User: The target is an RNase A-like domain-containing protein from Streptomyces, possibly just one domain of it: MNKHVGLTDEQLAMRLRDELKKTPTEYPEDRPPPKNGQEPTKWKYGQPKIGNASTFPDMDTAQKATQYNIDNNGEAIEEWLRSGPEPGKAEPFTSDSTPYGATGRNIDKEHLQKSDFPADKAETVHGVRTELVYDPDLDPPFTVLSSMPVK

The starting design is an 88-residue minibinder: LRAREFDALNLFTPRGIYIVRRMKKRAPDGKARFKVFGPLPAGASAADLKKNIQIIDVPDDATVDEVARAIGIDPADVLGNLSFRQPR

Co-folded model of the target and the binder:
């Protein structure tokens, strides 16, 4: 399932909450059983692992925005490739806007600190962030690992 | 959409995401050669790209369905796709 396409504001809030750093504080009677693997019954939650959760409205928008971002960053990508990047290392590229208007919905992690479930803090955004991974066997020599709407 | 029209294709399936990328070198018989990563889980990292790699060779006019079959995916299981290209 593509976690960056077609999510509701409530699902974005759930994703931010599910990505919190957490520490087990309680187990069932046996802890931790090596072979039978028991799940914790309680958790202590800290800061979110991720800085935001965002979603494109549909696959067509994801397609257009991501392609535009690659095209718009063509010079920066070429410079990155000429720099001799380490194969397997992700490099982000961002456009602040696209010709297609809004790219999607976003909730920043700061809103989770102010509300247990910040779905009402979702905002419309217009940018796109795409992570590329260098692979010298490919033409062009990168893989698109991820893409998401951003501010 | 035909194989000659993309450099990169992501196939979304119930088993995960397959990432299909054009390779620099063609097959000896002249077919387009693609490196295929996956299936990858949601939230896959760059390290996950190393785990499930295969190579496929398809004609330049291969459809997305034909690419899926070359990977071993039933085209009916393809829920959606993204395709990209970079100017040369």
């Amino acid at each position: 399932m593509n976690k960056h396409v077609g999510l509701t504001d409530e699902q974005l809030a759930m994703r931010l909450r599910d990505e919190l750093k957490k520490t087990p504080t309680e187990y069932p009677e046996d802890r931790p059983p090596p072979k039978n693997g028991q799940e914790p019954t309680k958790w202590k939650y800290g800061q979110p692992k991720i800085g935001n959760a965002s979603t494109f409205p549909d696959m067509d928008t994801a397609q257009k925005a991501t392609q535009y971002n690659i095209d718009n960053n063509g010079e920066a990508i070429e410079e990155w490739l000429r720099s001799g990047p380490e194969p397997g290392k992700a490099e982000p590229f961002t456009s602040d806007s696209t010709p297609y208007g809004a790219t999607g919905r976003n909730i920043d992690k700061e809103h989770l600190q102010k509300s247990d479930f910040p779905a009402d803090k979702a905002e419309t955004v217009h940018g796109v962030r795409t992570e590329l991974v260098y692979d010298p066997d490919l033409d062009p020599p990168f893989t698109v690992l991820s893409s998401m709407p951003v501010k | 959409l035909r194989a000659r029209e993309f450099d990169a294709l992501n196939l979304f399936t119930p088993r995960g995401i397959y990432i299909v990328r054009r390779m620099k070198k063609r097959a000896p018989d002249g077919k387009a050669r693609f490196k295929v990563f996956g299936p990858l889980p949601a939230g896959a990292s760059a390290a996950d790209l190393k785990k499930n790699i295969q190579i496929i060779d398809v004609p330049d006019d291969a459809t997305v369905d034909e690419v899926a079959r070359a990977i071993g995916i039933d085209p009916a299981d393809v829920l959606g796709n993204l395709s990209f290209r970079q100017p040369r």

How does it sit on the target?

Model: Binder R22 and K24 form backbone hydrogen bonds with an acidic target loop spanning D135 to P140, where binder K35 and R88 make salt bridges. Binder L82 and F84 lie along the target helix running from M59 to D71, while binder L49 rests against target V133 and L145. All structures and outcomes here are computed from models of the interface, not measured.

User: What does the binder swap F12S do in the first round?

Model: It ranks about level with the start, which remains the parent sequence, the best design so far. In the binder's first strand, F12 touches target N2 and M59, whereas serine hydrogen-bonds to N2. The polar bond may offset the lost packing.

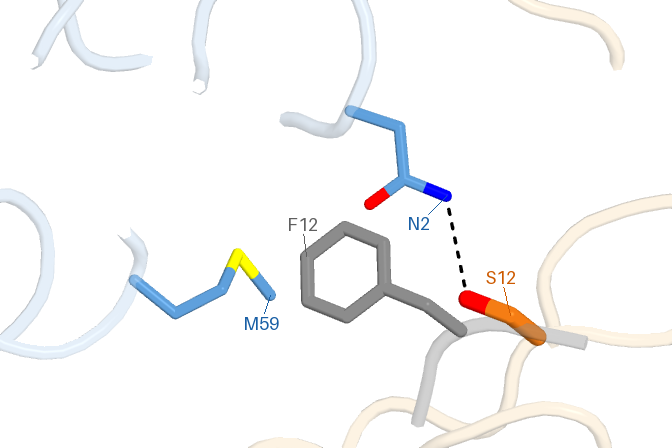
F12S beside target N2 and M59, with the old side chain gray, the new one orange and target residues blue. Throughout, dashed lines are the polar contacts of just the one model drawn; some don't hold up in repeat predictions, and the text doesn't count them.

User: What about L82M?

Model: L82M ranks higher and becomes the parent sequence. In the fifth strand, both leucine and methionine contact target M59, A62 and Q63. The partners are unchanged, so a closer fit by the flexible methionine is only an inference.

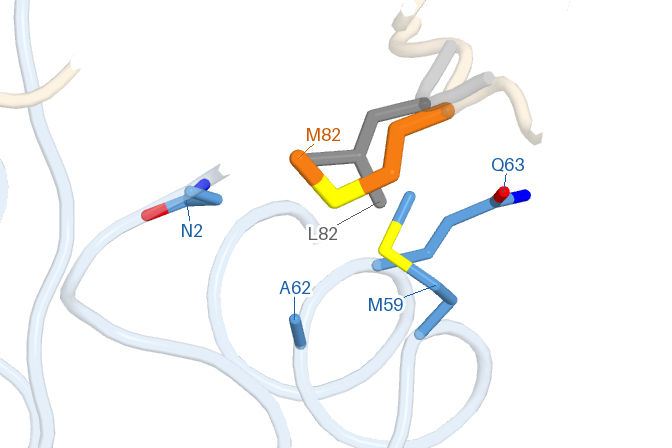
L82M with target M59, A62 and Q63.

User: And D7K?

Model: That swap is expected to hurt, so D7 stays. In the first strand, aspartate lies against target P140. Lysine keeps that contact and adds packing and a salt bridge with target D139. The pairing looks favorable, and the contacts leave the decline unexplained.

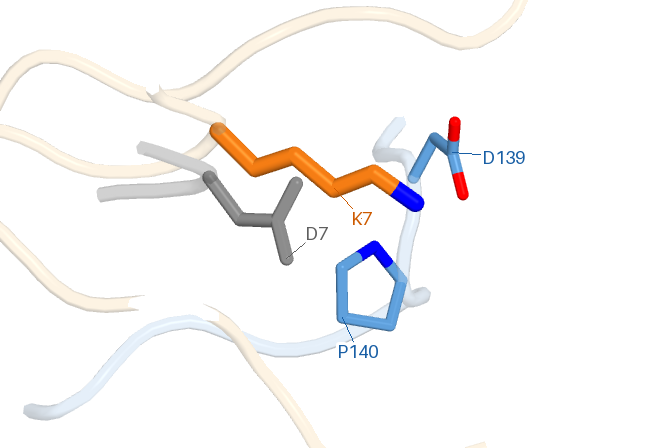
D7K near target D139 and P140.

User: How does F84W fare?

Model: It makes no real difference, and the parent sequence keeps F84. From the fifth strand, phenylalanine touches target Q63 and T66, while tryptophan touches T66 and Q67. This stretch of helix seems to accept either aromatic ring.

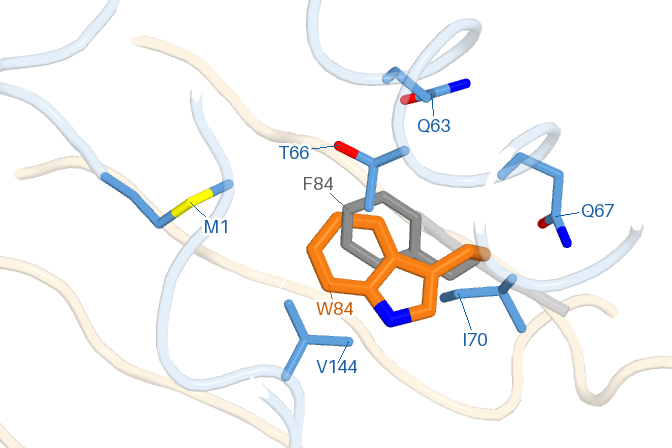
F84W with target Q63, T66 and Q67.

User: What happens with K24R?

Model: It ranks lower and is dropped. Both residues in this binder loop hydrogen-bond to the backbone of target P136 and D137, but arginine loses lysine's packing against D137 and L138. Binder R21 also switches hydrogen-bond partners, and binder I19 leaves target T143. The charge is unchanged, so shape probably matters.

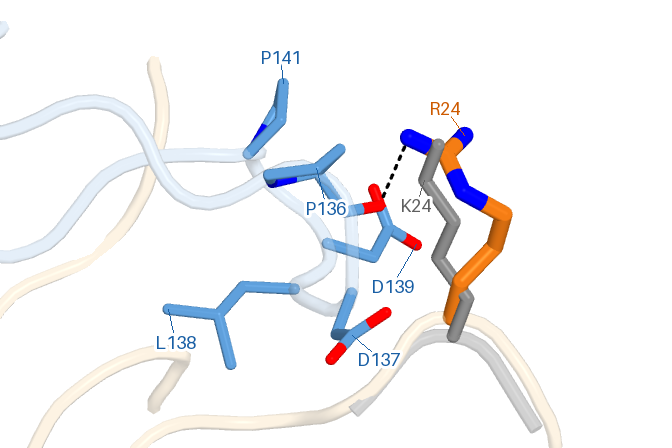
K24R along target P136 to D139.

User: What about M82T together with S83T?

Model: The pair is expected to hurt, so neither is kept. In the fifth strand, T82 retains target M59 and Q63 but loses A62, while T83 adds a hydrogen bond to Q63. Binder I19 loses target T143 too. Threonine's shorter reach at 82 may be costly, but the swaps cannot be judged separately.

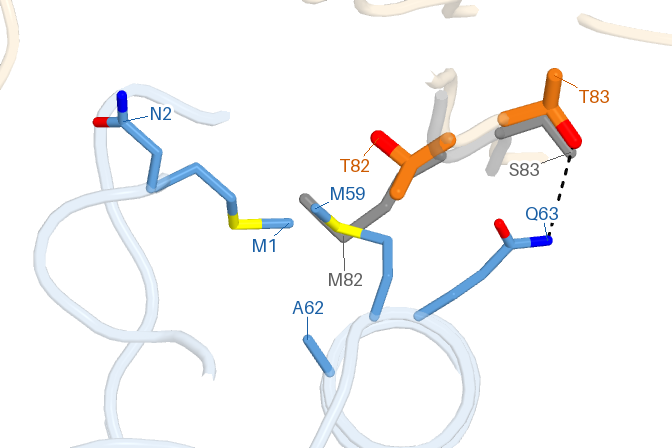
M82T and S83T beside target M59, A62 and Q63.

User: And A46F?

Model: This ranks much lower, so alanine stays. In the binder's first helix, A46 only grazes target G88, V133 and L145. Phenylalanine presses against G88 and V133, but binder L49 loses V133, and binder I19 and K24 also shed contacts. The ring may be too bulky to let its neighbors settle.

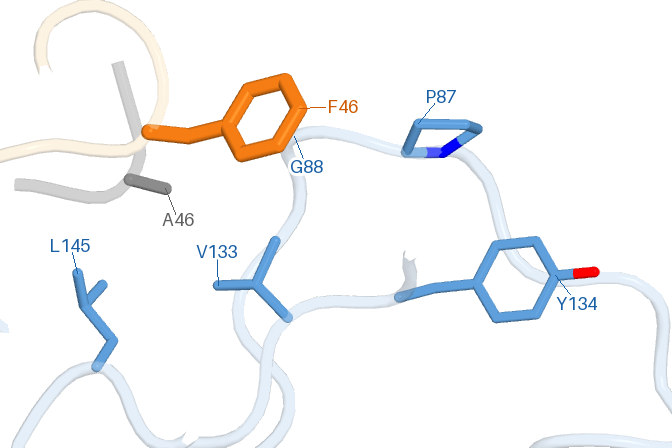
A46F near target G88, V133 and L145.

User: What does N10M do?

Model: It is expected to help and joins M82 in the parent sequence. In the first strand, N10 has no consistent target partner, while methionine reaches target M1 and V144, plausibly covering greasy surface. Binder I17 gains target M1, binder Q86 hydrogen-bonds to the backbone of target F142, and binder R88 meets target P140, although binder I19 loses target T143.

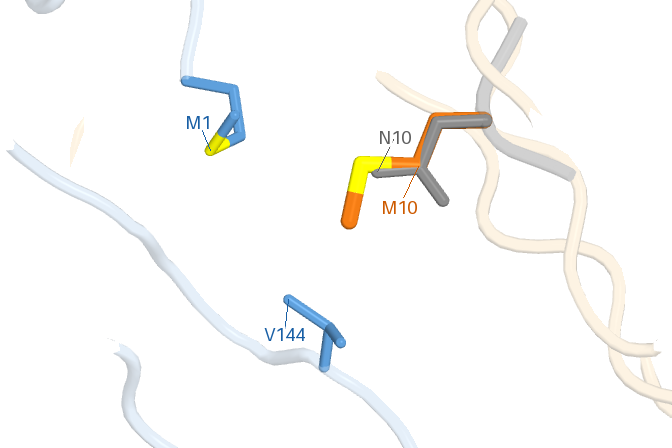
N10M with target M1 and V144.

User: How about M23V?

Model: The design ranks far lower, and M23 stays. This loop methionine rests against target D137, whereas valine merely brushes D137 to D139, perhaps because it is too short. The new links from binder Q86 and R88 to target F142 and P140 also disappear.

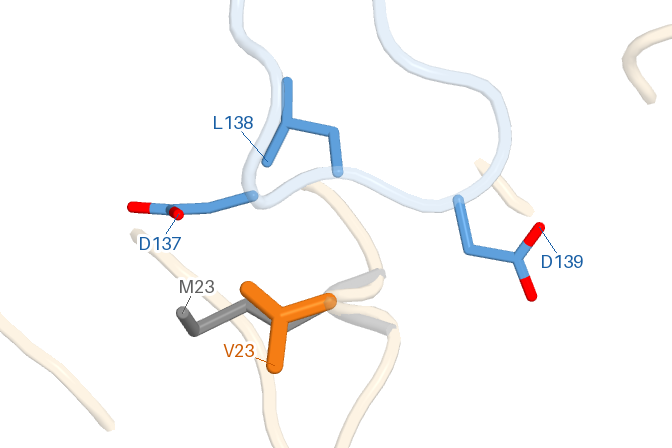
M23V beside target D137, L138 and D139.

User: What comes of K35E?

Model: It is expected to hurt badly and is discarded. From the third strand, K35 forms salt bridges with target D135 and D137 and touches L138. Glutamate instead puts negative charge beside D135, where repulsion is likely. Binder R21 pairs with D135 but gives up its hydrogen bonds to the backbone of target P140 and F142.

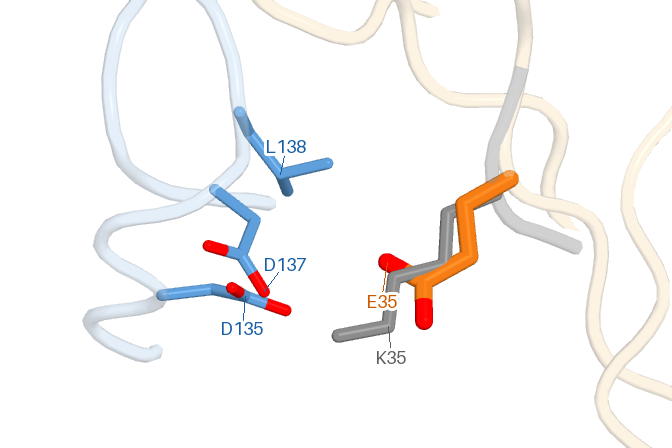
K35E with target D135, D137 and L138.

User: And K24H?

Model: Histidine ranks lower, so K24 remains. The backbone bond to target D137 survives, but the hydrogen bond to P136 and the contact with L138 go, as do the binder Q86 and R88 links to target F142 and P140. Arginine also loses L138, suggesting that lysine's slender chain suits this loop.

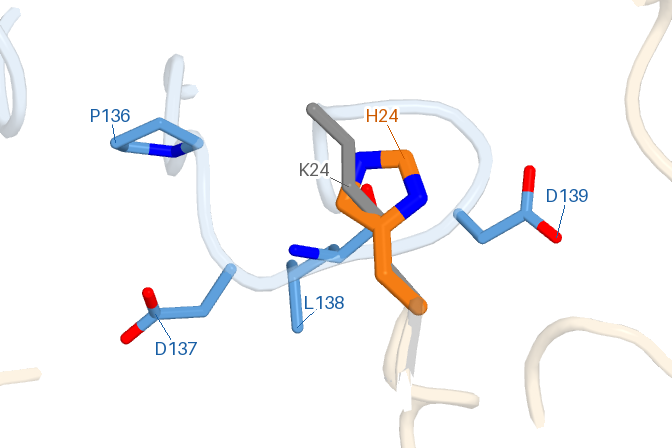
K24H along target P136 to D139.

User: What is the effect of F84E?

Model: It ranks much lower and is set aside. Phenylalanine lies against target Q63, T66 and Q67, while glutamate hardly engages the helix. Binder M10 loses target V144, and the same Q86 and R88 links vanish. Since tryptophan is tolerated, a broad aromatic surface seems to be what counts.

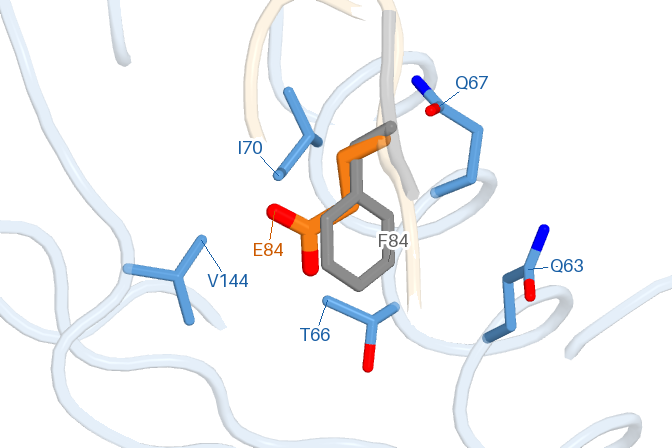
F84E near target Q63, T66, Q67 and I70.

User: What about M23W?

Model: This is expected to hurt substantially, leaving the parent sequence unchanged. Tryptophan still touches target D137, but binder K24 loses target L138 and D139, and binder I17 loses target M1. The large ring may disturb how the loop sits.

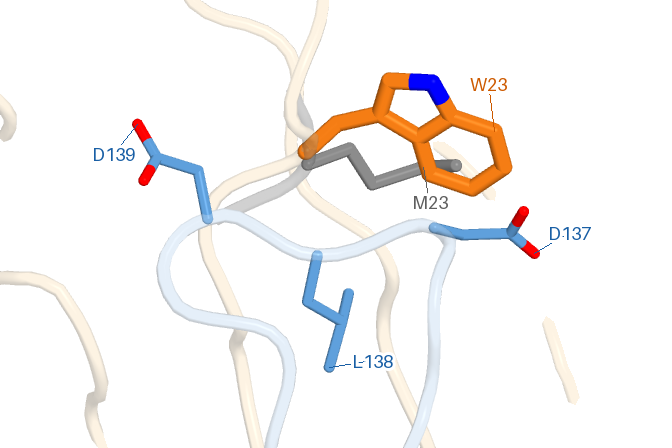
M23W beside target D137, L138 and D139.

User: And M23K?

Model: It ranks lower and is not kept. Despite its positive charge, lysine only skims target D137 to D139, and the binder Q86 and R88 links go again. Taken with valine and tryptophan, this suggests that the position favors a long, flexible, uncharged side chain.

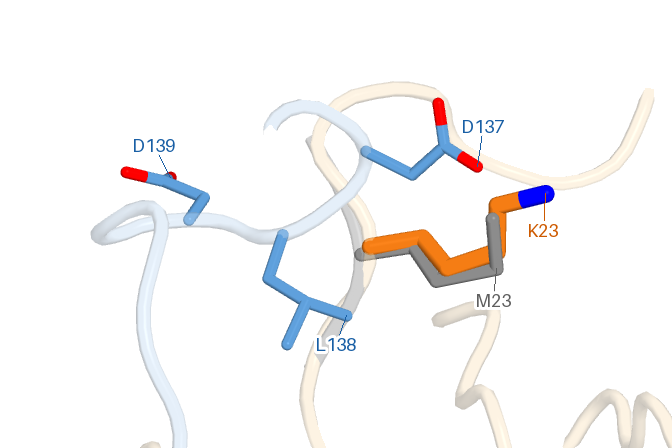
M23K with target D137, L138 and D139.

User: How does K35R do?

Model: Arginine is expected to hurt, so K35 stays. It preserves the salt bridges to target D135 and D137 but leans on D137 instead of L138. Binder I19 regains target T143, while the Q86 and R88 links are lost. With glutamate faring much worse than lysine, charge appears important, and fit seems to matter as well.

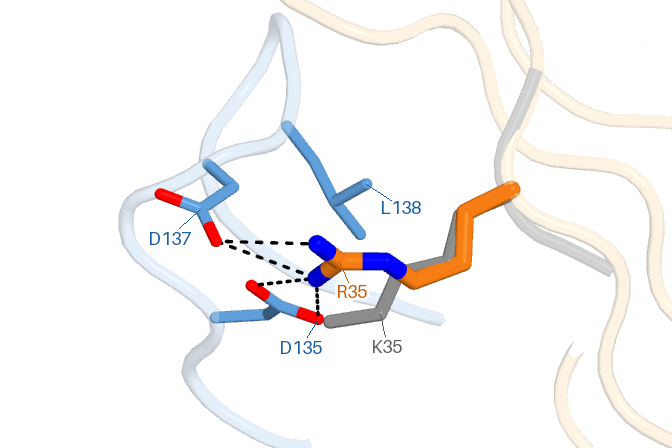
K35R near target D135, D137 and L138.

User: What does I19M do?

Model: It ranks far lower, and I19 is retained. In the second strand, either residue makes only glancing contact with target T143 and V144. However, binder M10 loses V144, and binder F12 and I17 lose target M1. Isoleucine, which favors strands, may help position these neighbors.

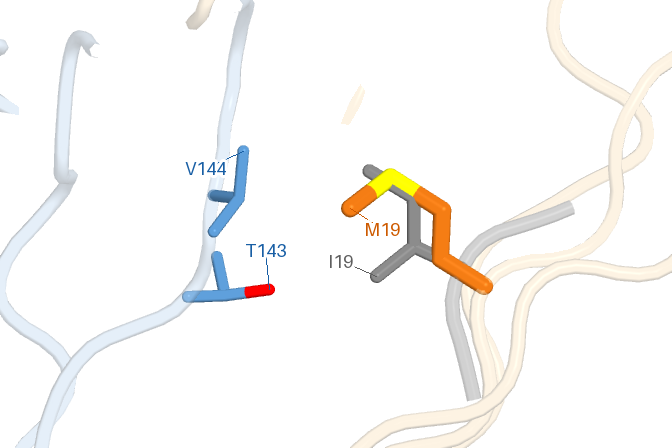
I19M beside target T143 and V144.

User: What about L49Q with Q86E?

Model: Together they are expected to hurt a great deal, and both are dropped. In the first helix, Q49 keeps target L145 but loses V133. In the binder's tail, E86 still touches target P140 and F142 but loses the hydrogen bond to F142's backbone, which glutamate's side chain cannot donate. Either loss could contribute.

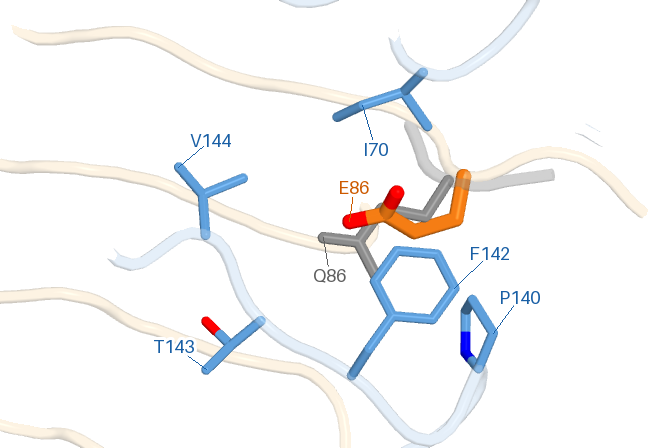
Q86E with target P140 and F142.

User: And I19K with R21K?

Model: The combination ranks much lower, so neither carries forward. In the second strand, K19 gains hydrogen bonds to the backbone of target V144 and L145. K21 bonds to target D139 and P140 but loses arginine's hold on F142 and T143. Binder M10, A42 and Q86 also lose contacts with target V144, K3 and F142, respectively. The new bonds apparently cannot compensate, though neither swap is isolated.

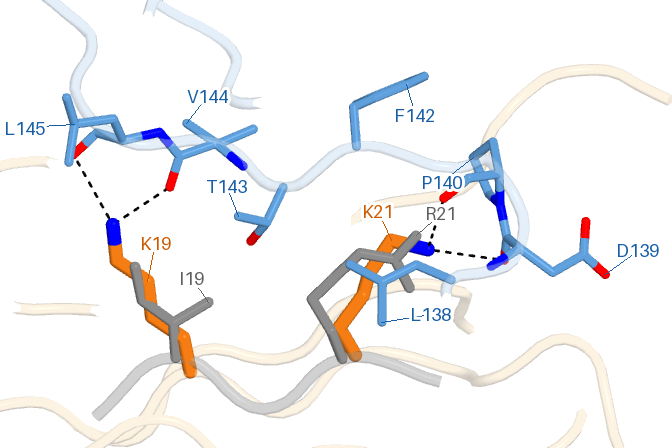
I19K and R21K along target D139 to L145.

User: How do F37Y and Q86F fare together?

Model: They rank higher, and both enter the parent sequence. In the third strand, F37 scarcely reaches target D135 and T143, whereas tyrosine hydrogen-bonds to D135 and rests against T143. F86 gives up glutamine's hydrogen bond but adds target I70 and V144 to P140 and F142, a nonpolar patch suited to a ring. Binder R21 and R88 gain contacts with target D139, while binder D7 and R88 lose P140. Either swap, or both, could explain the gain.

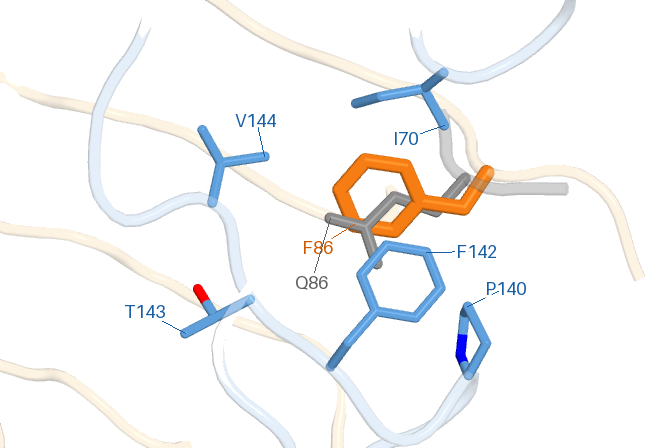
Q86F among target I70, P140, F142 and V144.

User: Which design comes out best?

Model: The one carrying N10M, F37Y, L82M and Q86F ranks far higher than the start and has a confidently predicted interface, though whether it really binds is unknown.

Its sequence is: LRAREFDALMLFTPRGIYIVRRMKKRAPDGKARFKVYGPLPAGASAADLKKNIQIIDVPDDATVDEVARAIGIDPADVLGNMSFRFPR

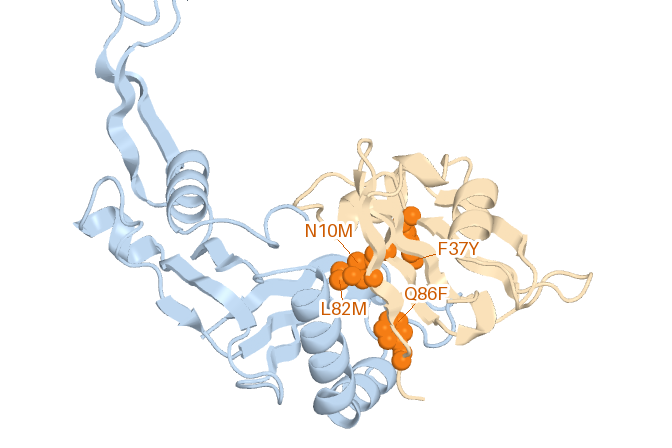
The final complex, with the target pale blue, the binder pale orange and side chains that differ from the start as orange spheres.

User: What does this target want from a binder?

Model: Along the target's acidic loop, the predictions favor lysine at binder positions 24 and 35 and methionine at 23, with R21 hydrogen-bonding to the target backbone. On the target helix, they favor methionine at 82 and an aromatic ring at 84, and beside target M1 and V144, methionine at 10. Y37 facing target D135 and F86 covering the nonpolar patch are favored as a pair. The evidence for keeping R21 and L49 also comes only from paired swaps.

The predictions argue against negative charge at 35 or 84, a bulky ring at 23 or 46, and replacing I19. They also caution against assuming that arginine can stand in for lysine, or that an extra salt bridge, as at position 7, will improve a design.